Designing a minibinder for a Blastomonas ACT domain protein

The target is an ACT domain protein from Blastomonas: MSCENWRFEVEAMIDPQSLLRVLGYFAQRSVVPDALQMRVGDDKMTISLTVSDLARAHALIVAAKLEQIVLVQSVRLDELEQTERERAAA

The starting binder is: SKEALVRAFSEFRFAFSEDLYVLFAASADGRAYLGLYDPREDRFVAVYVQTRSSGDEFSFVRISDREELERALRVLGEFRREVVRLQ

Here is the predicted structure of the unmutated complex.
């Protein structure tokens, strides 16, 4: 099963617990983001997380769990480009 | 609100649950670090350095460089002791 790099885009209520709940679900799945960015808008906050080397099936499970968090309004999962060389070397 | 969220980051004490803590600390030279700390195992699951901060935006990248990780852990270690004591 191949592994890809992902970006999770989470829109959540402006609440101190939003980031903590999101990170908790990643930790529960033994997934550690490579990077995270948080931006606080007028009505909601956006949490962007980058994860490398994760199978599509696992990424979909994480996205589904994130959508179940009460403070989370939406989740978008985008696959990031991965070089052919890295895949061939596996 | 925005102010409450920014204040929470500035206070360096976040707790997700009894199983995982989010710690934020700054060194004297202005570098800020975020650590995901497991109090039961007494270890950091991951450590990040802050790469950007403006009023409404915060960015962190996971540290993989050994020397930077050691610096971050020294800074976060002092704060970690305080978090454990407060339980």
């Amino acid at each position: 099963m191949s592994c890809e790099n992902w970006r999770f885009e989470v829109e959540a209520m402006i609440d101190p617990q939003s980031l903590l709940r999101v990170l908790g679900y990643f930790a529960q799945r033994s997934v550690v983001p490579d990077a995270l960015q948080m931006r606080v808008g007028d009505d909601k906050m956006t949490i962007s997380l980058t994860v490398s080397d994760l199978a599509r099936a696992h990424a979909l499970i994480v996205a589904a769990k994130l959508e179940q968090i009460v403070l989370v309004q939406s989740v978008r999962l985008d696959e990031l480009e991965q070089t052919e060389r890295e895949r061939a070397a596996a | 609100s925005k102010e409450a969220l920014v204040r929470a980051f500035s206070e360096f004490r976040f707790a997700f649950s009894e199983d995982l803590y989010v710690l934020f600390a700054a060194s004297a030279d202005g570098r800020a670090y975020l650590g995901l700390y497991d109090p039961r195992e007494d270890r950091f699951v991951a450590v990040y350095v802050q790469t950007r901060s403006s009023g409404d935006e915060f960015s962190f990248v996971r540290i993989s460089d050994r020397e930077e990780l050691e610096r971050a852990l020294r800074v976060l270690g002092e704060f970690r002791r305080e978090v454990v004591r407060l339980q």

All the structures here, and every gain, loss or tie in binding, are computed estimates rather than measurements.

What does Phe60→Leu/Arg62→Leu do to predicted binding? It weakens it. Both positions lie on the binder's fifth strand, which pairs with the target's strand through backbone hydrogen bonds, here to Leu36 and Asp34. The leucines keep those bonds and the same neighbours. The binder's Phe9 shifts from target Met38 to Leu20, but the contacts offer no clear cause. The starting binder remains the working design.

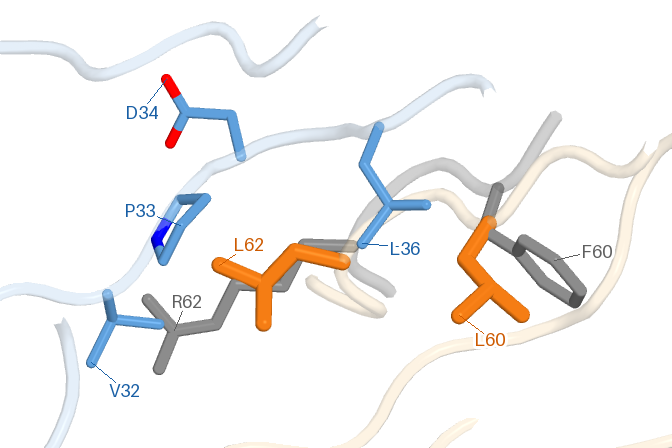
Arg62→Leu and Phe60→Leu beside target Val32, Pro33, Asp34 and Leu36, with old side chains gray, new ones orange and target residues blue. The close-ups each come from a single predicted structure, whose polar contacts are dashed; the text follows the consensus of the predictions, so the two can differ.

Would Ala8→Asn/Phe9→Gln make a stronger or a weaker candidate? Neither, the prediction says. Position 8, in the binder's first helix, has no steady contact either way. Gln9 gives up the phenylalanine's contacts with target Leu19 and Met38, and the binder's Lys2 loses its salt bridge to target Asp42. These contacts appear dispensable here, but with no gain, the swaps are dropped.

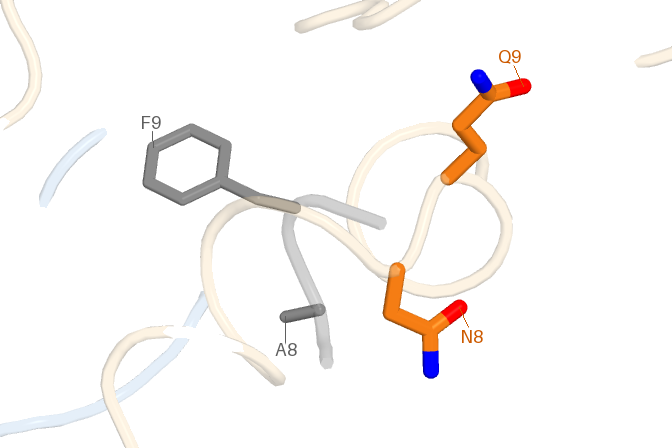
Phe9→Gln and Ala8→Asn, with the old binder laid onto the new pose and no target residue near enough to draw.

Is Phe14→Val/Tyr48→Val predicted to be enhancing, neutral or detrimental? Strongly detrimental, with no reliable binding arrangement emerging. Phe14, on the binder's first strand, had no steady contact. Tyr48, on its fourth, lay against target Pro33 and Leu36 and hydrogen-bonded to the Pro33 backbone. Valine has neither the reach nor the hydroxyl for that job, though the swap at 14 may also matter.

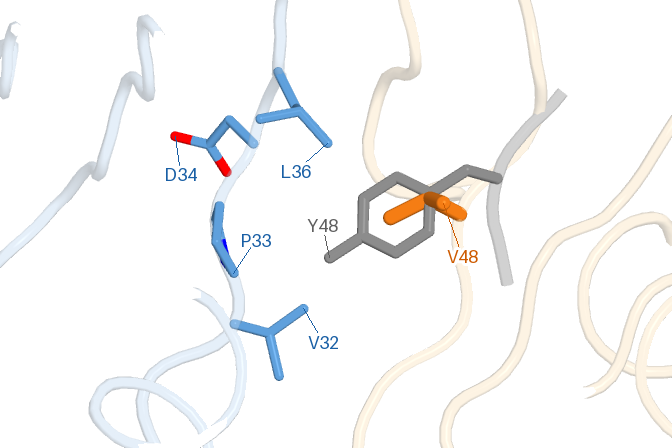
Tyr48→Val beside target Val32, Pro33, Asp34 and Leu36.

Is the Lys2→Trp/Glu57→Phe/Phe60→Gln variant a poorer binder than the working design? Yes, far poorer in the prediction, which cannot place it with confidence. Aromatic rings replace the lysine that paired with target Asp42 and the glutamate that hydrogen-bonded to Gln37, while a polar side chain arrives beside target Leu36. Any of the three could contribute.

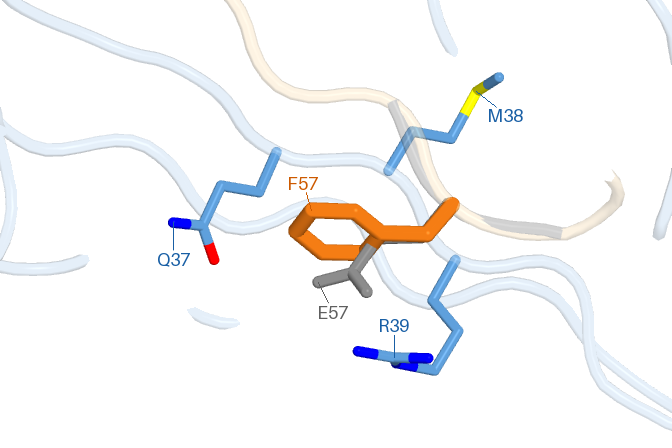
Glu57→Phe beside target Gln37, Met38 and Arg39.

Could Lys2→Phe/Arg62→Gly give a tighter hold? No, the expected hold is much looser, and the way the chains meet is uncertain. Phenylalanine cannot form a salt bridge with target Asp42. Glycine removes the side chain that rested against target Val32 and Asp34, and its flexibility may loosen the end of the paired strand.

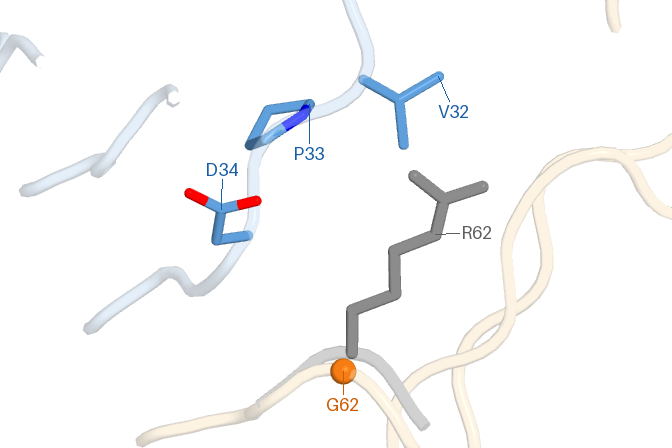
Arg62→Gly beside target Val32, Pro33 and Asp34.

True or false: Phe9→Met/Phe14→Leu/Ser59→Ile costs some predicted binding. True. Met9 still reaches target Leu19 and Met38, Leu14 stays out of steady contact, and Ile59, on the fifth strand, leans on target Gln37, which the serine only grazed. The contacts do not account for the loss.

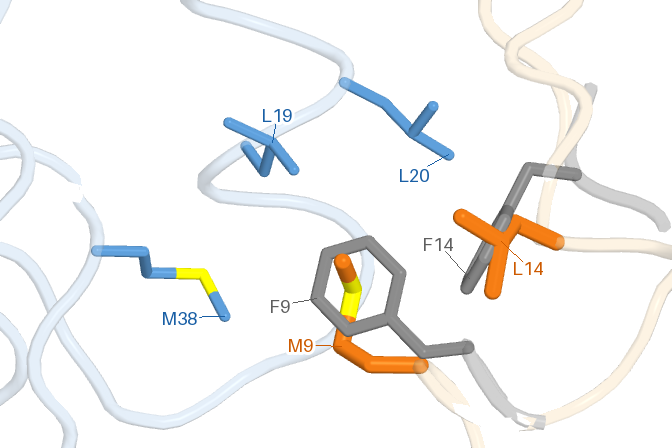
Phe9→Met and Phe14→Leu near target Leu19, Leu20 and Met38.

How does Leu5→Glu/Val45→Arg/Phe60→Leu affect modelled binding? It becomes weaker. Leu5, in the first helix, sat against target Pro16, Val40 and Met45. Glutamate loses all three, and the binder's Lys2 comes away too. Arg45, on the fourth strand, only skims the target, while Leu60 keeps its contacts. A charge facing a hydrophobic patch is a plausible culprit.

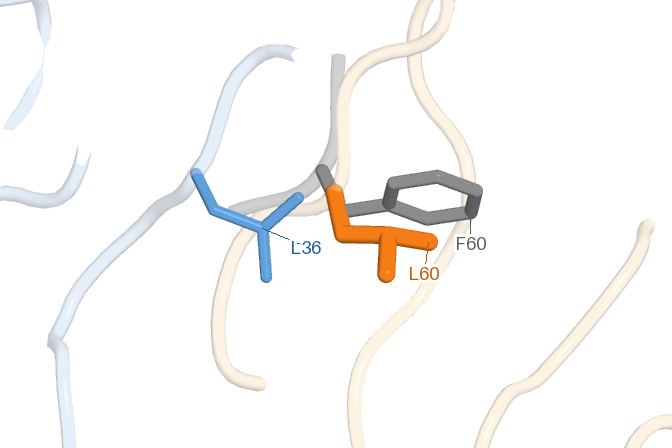
Phe60→Leu beside target Leu36.

Would Phe16→Ala/Asp38→Ser/Ala46→Met be a stronger or a weaker candidate? Much stronger, by prediction. Ala46, on the fourth strand, hardly reached target Val32, whereas methionine nestles among Leu23, Phe26, Ala27, Val32 and Pro33. A long, flexible, nonpolar side chain suits this hydrophobic spot between the target's helix and loop.

Ala16, on the first strand, also gains a backbone hydrogen bond to target Gln17, and the binder's Arg62 forms a salt bridge with Asp34. Binder position 38 has no steady contact before or after. Met46 is the likeliest source of the gain, though it is not tested alone. All three swaps enter the working design.

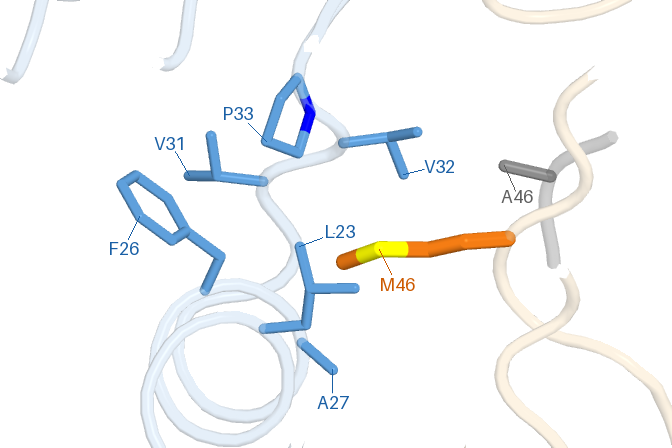
Ala46→Met among target Leu23, Phe26, Ala27, Val31, Val32 and Pro33.

Is Leu34→Phe/Asp56→Gln/Phe58→Asp enhancing, neutral or detrimental for computed affinity? Detrimental. Phe34, on the third strand, adds target Leu23 and Leu36 to the existing Leu19 contact. Binder positions 56 and 58 keep their backbone bonds to target Val40 and Met38. Placing aspartate so near the nonpolar Met38 may be costly, but the contacts alone do not show why.

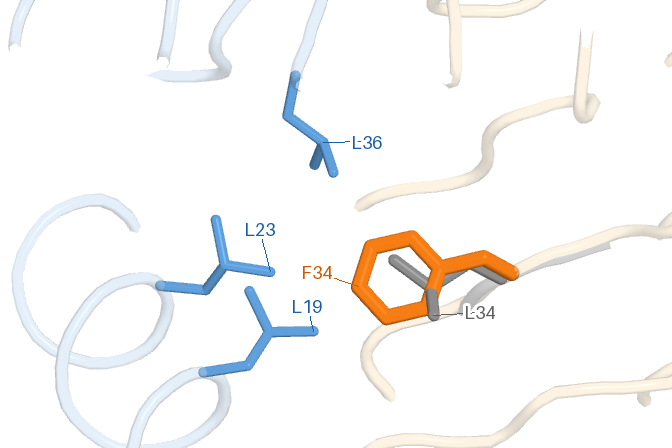
Leu34→Phe beside target Leu19, Leu23 and Leu36.

Is the Phe9→Leu/Tyr48→Val variant a poorer binder? Yes, it is predicted to be far poorer, with no trustworthy placement on the target. Phe9 had been touching target Met38, but glutamine was tolerated there earlier. Suspicion therefore falls on Tyr48→Val, which again removes the ring and hydroxyl beside target Pro33.

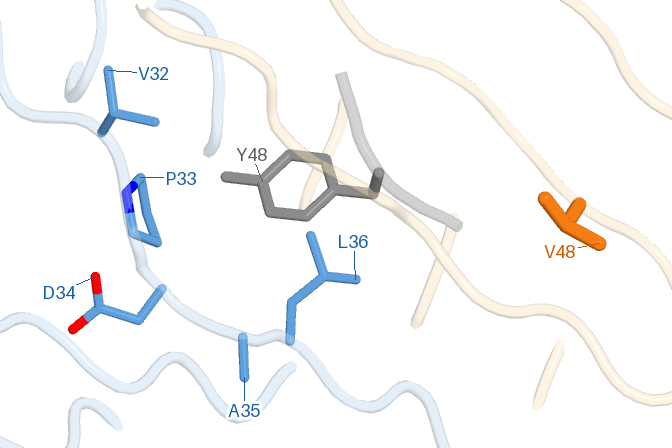
Tyr48→Val laid onto the earlier design's pose, beside target Val32, Pro33, Asp34, Ala35 and Leu36.

Could Phe12→Gly/Thr51→Val tighten the hold? Yes, the modelled hold is tighter. Gly12, in a loop, gives up a contact with target Pro16, and position 51, on the fourth strand, has no steady contact either way. Meanwhile the binder's Phe14 settles against Pro16, Lys2 reaches target Ile14, and Glu18 meets target Leu20. The benefit may be indirect, perhaps from a loop freer to adjust. Both swaps are kept.

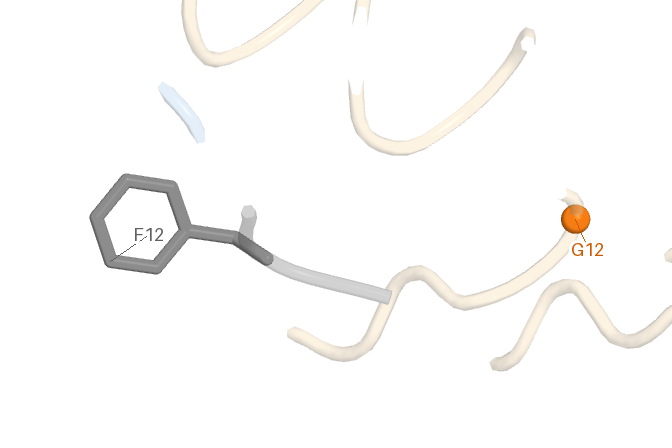
Phe12→Gly, with the old binder laid onto the new pose and no target residue close enough to show.

True or false: Val6→Trp/Leu20→Asn/Leu34→Trp sacrifices predicted binding. False; it is about the same. Trp6, in the first helix, loses target Val40, and Trp34 keeps Leu19 but loses Leu36. The binder's loop position 20 only brushes the target before and after. The extra bulk adds no partners for either tryptophan, and the working design stands.

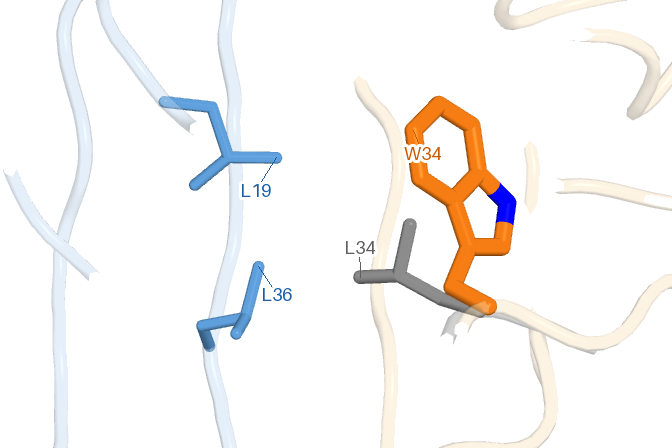
Leu34→Trp beside target Leu19 and Leu36.

What follows for predicted binding from Lys2→Phe/Tyr48→Trp/Ser59→Tyr? It becomes much weaker. Phe2 keeps only target Val40, losing Ile14, Gly41 and the Asp42 salt bridge. Trp48 still hydrogen-bonds to the Pro33 backbone but trades target Leu36 for Leu23, and Tyr59 preserves the bond to Gln37. Position 2 loses the most contacts, although a poorer fit at 48 could contribute.

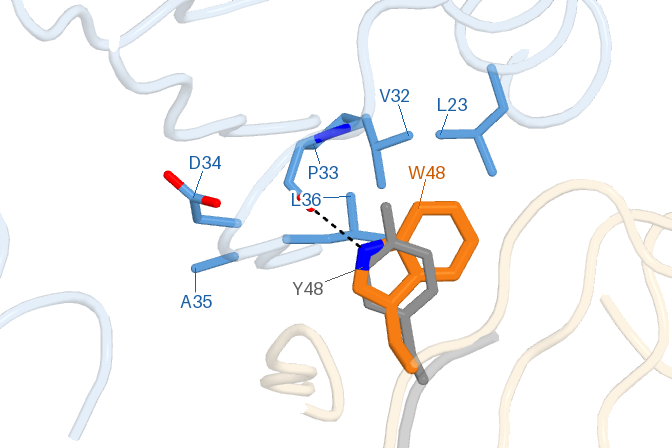
Tyr48→Trp beside target Leu23, Val32, Pro33, Asp34, Ala35 and Leu36.

Would Leu5→Ala/Glu57→Gln/Arg62→His be a stronger or a weaker candidate? Far weaker, the calculation suggests. Ala5 is too short to maintain leucine's contacts with target Val40 and Met45. Gln57 loses the hydrogen bond to target Gln37. His62 keeps the strand pairing but loses the Asp34 salt bridge and a hydrogen bond to the Val32 backbone. Side chains evidently can matter even where the backbone pairing survives.

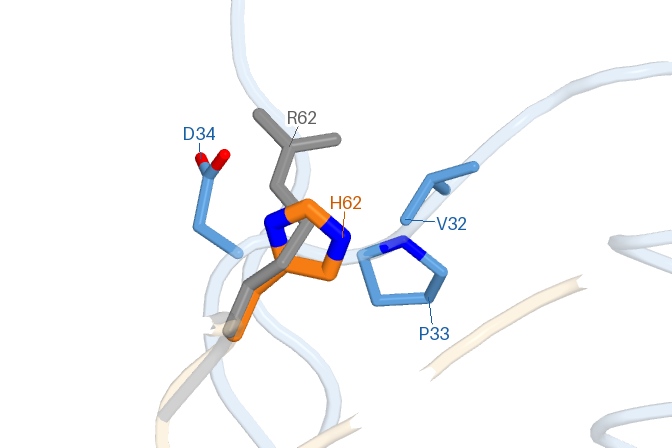
Arg62→His beside target Val32, Pro33 and Asp34.

Is the predicted effect of Ala16→His/Glu18→Asn/Leu20→Asp enhancing, neutral or detrimental? Enhancing. His16 touches target Pro16, where alanine touched Leu20. In the following loop, Asn18 stays against target Leu20 but gives up the salt bridge to Arg21, and Asp20 turns a glancing contact into a hydrogen bond with target Gln28. The binder's Ser17 also gains a backbone bond to target Gln17. These new bonds may outweigh the lost charge pair, and all three swaps are carried forward.

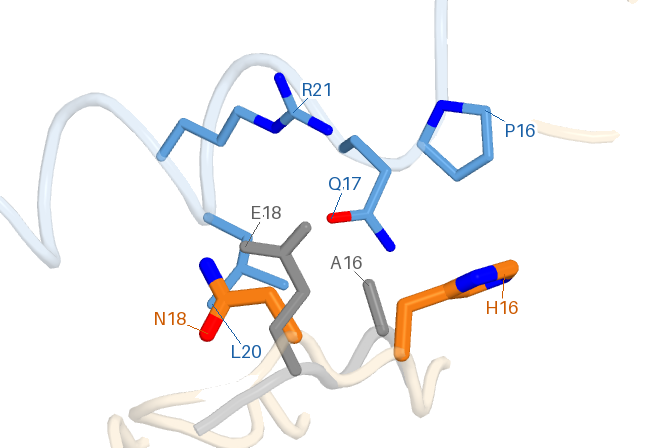
Glu18→Asn and Ala16→His near target Pro16, Gln17, Leu20 and Arg21.

Is the Asn18→Thr/Phe60→Lys variant a poorer binder? No, it is predicted to be equivalent. Thr18 touches target Arg21 as well as Leu20. Lys60 keeps both the backbone bond and the side-chain contact with target Leu36, presumably using its long hydrocarbon stem, so a ring seems unnecessary there. Neither swap is adopted.

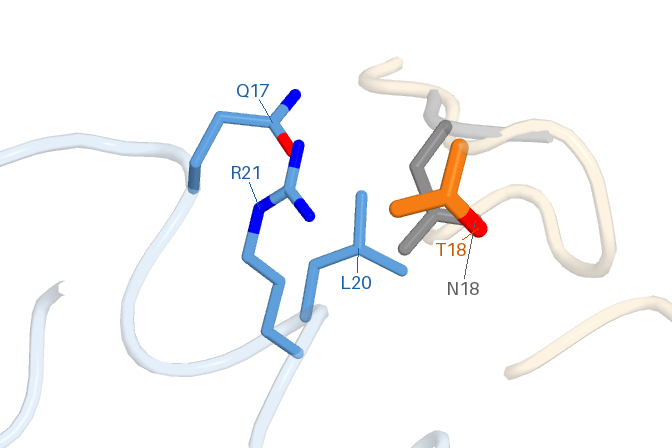
Asn18→Thr near target Gln17, Leu20 and Arg21.

The best design overall carries Phe12→Gly/Phe16→His/Glu18→Asn/Leu20→Asp/Asp38→Ser/Ala46→Met/Thr51→Val. It has a confidently modelled interface and is predicted to bind far better than the starting binder.

Its sequence is: SKEALVRAFSEGRFAHSNDDYVLFAASADGRAYLGLYSPREDRFVMVYVQVRSSGDEFSFVRISDREELERALRVLGEFRREVVRLQ

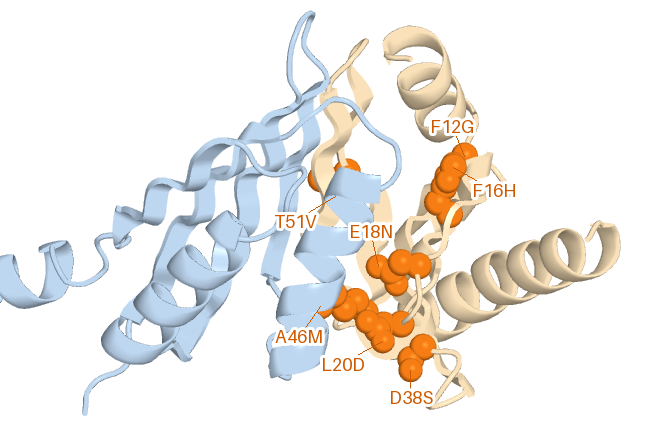
The final complex, with the target pale blue, the binder pale orange and side chains that differ from the start as orange spheres.

For this target, the predictions favor a binder whose residues 56, 58, 60 and 62 pair through the backbone with target Val40, Met38, Leu36 and Asp34. Beside that strand, they favor a long nonpolar Met46 between target Leu23 and Pro33, and Tyr48 covering Pro33 and Leu36 while bonding to the backbone. At one end, Arg62 meets target Asp34. At the other, hydrophobic Leu5 covers target Val40 and Met45, and Lys2 lies by Asp42. Polar Glu57 and Asp20 suit target Gln37 and Gln28.

The predictions argue against aromatics at binder position 2, a small or charged residue at 5, and replacing Tyr48 or Arg62. Positions 9 and 60 each tolerate a polar replacement in one step. Since every step combines swaps, these single-position preferences remain inferences.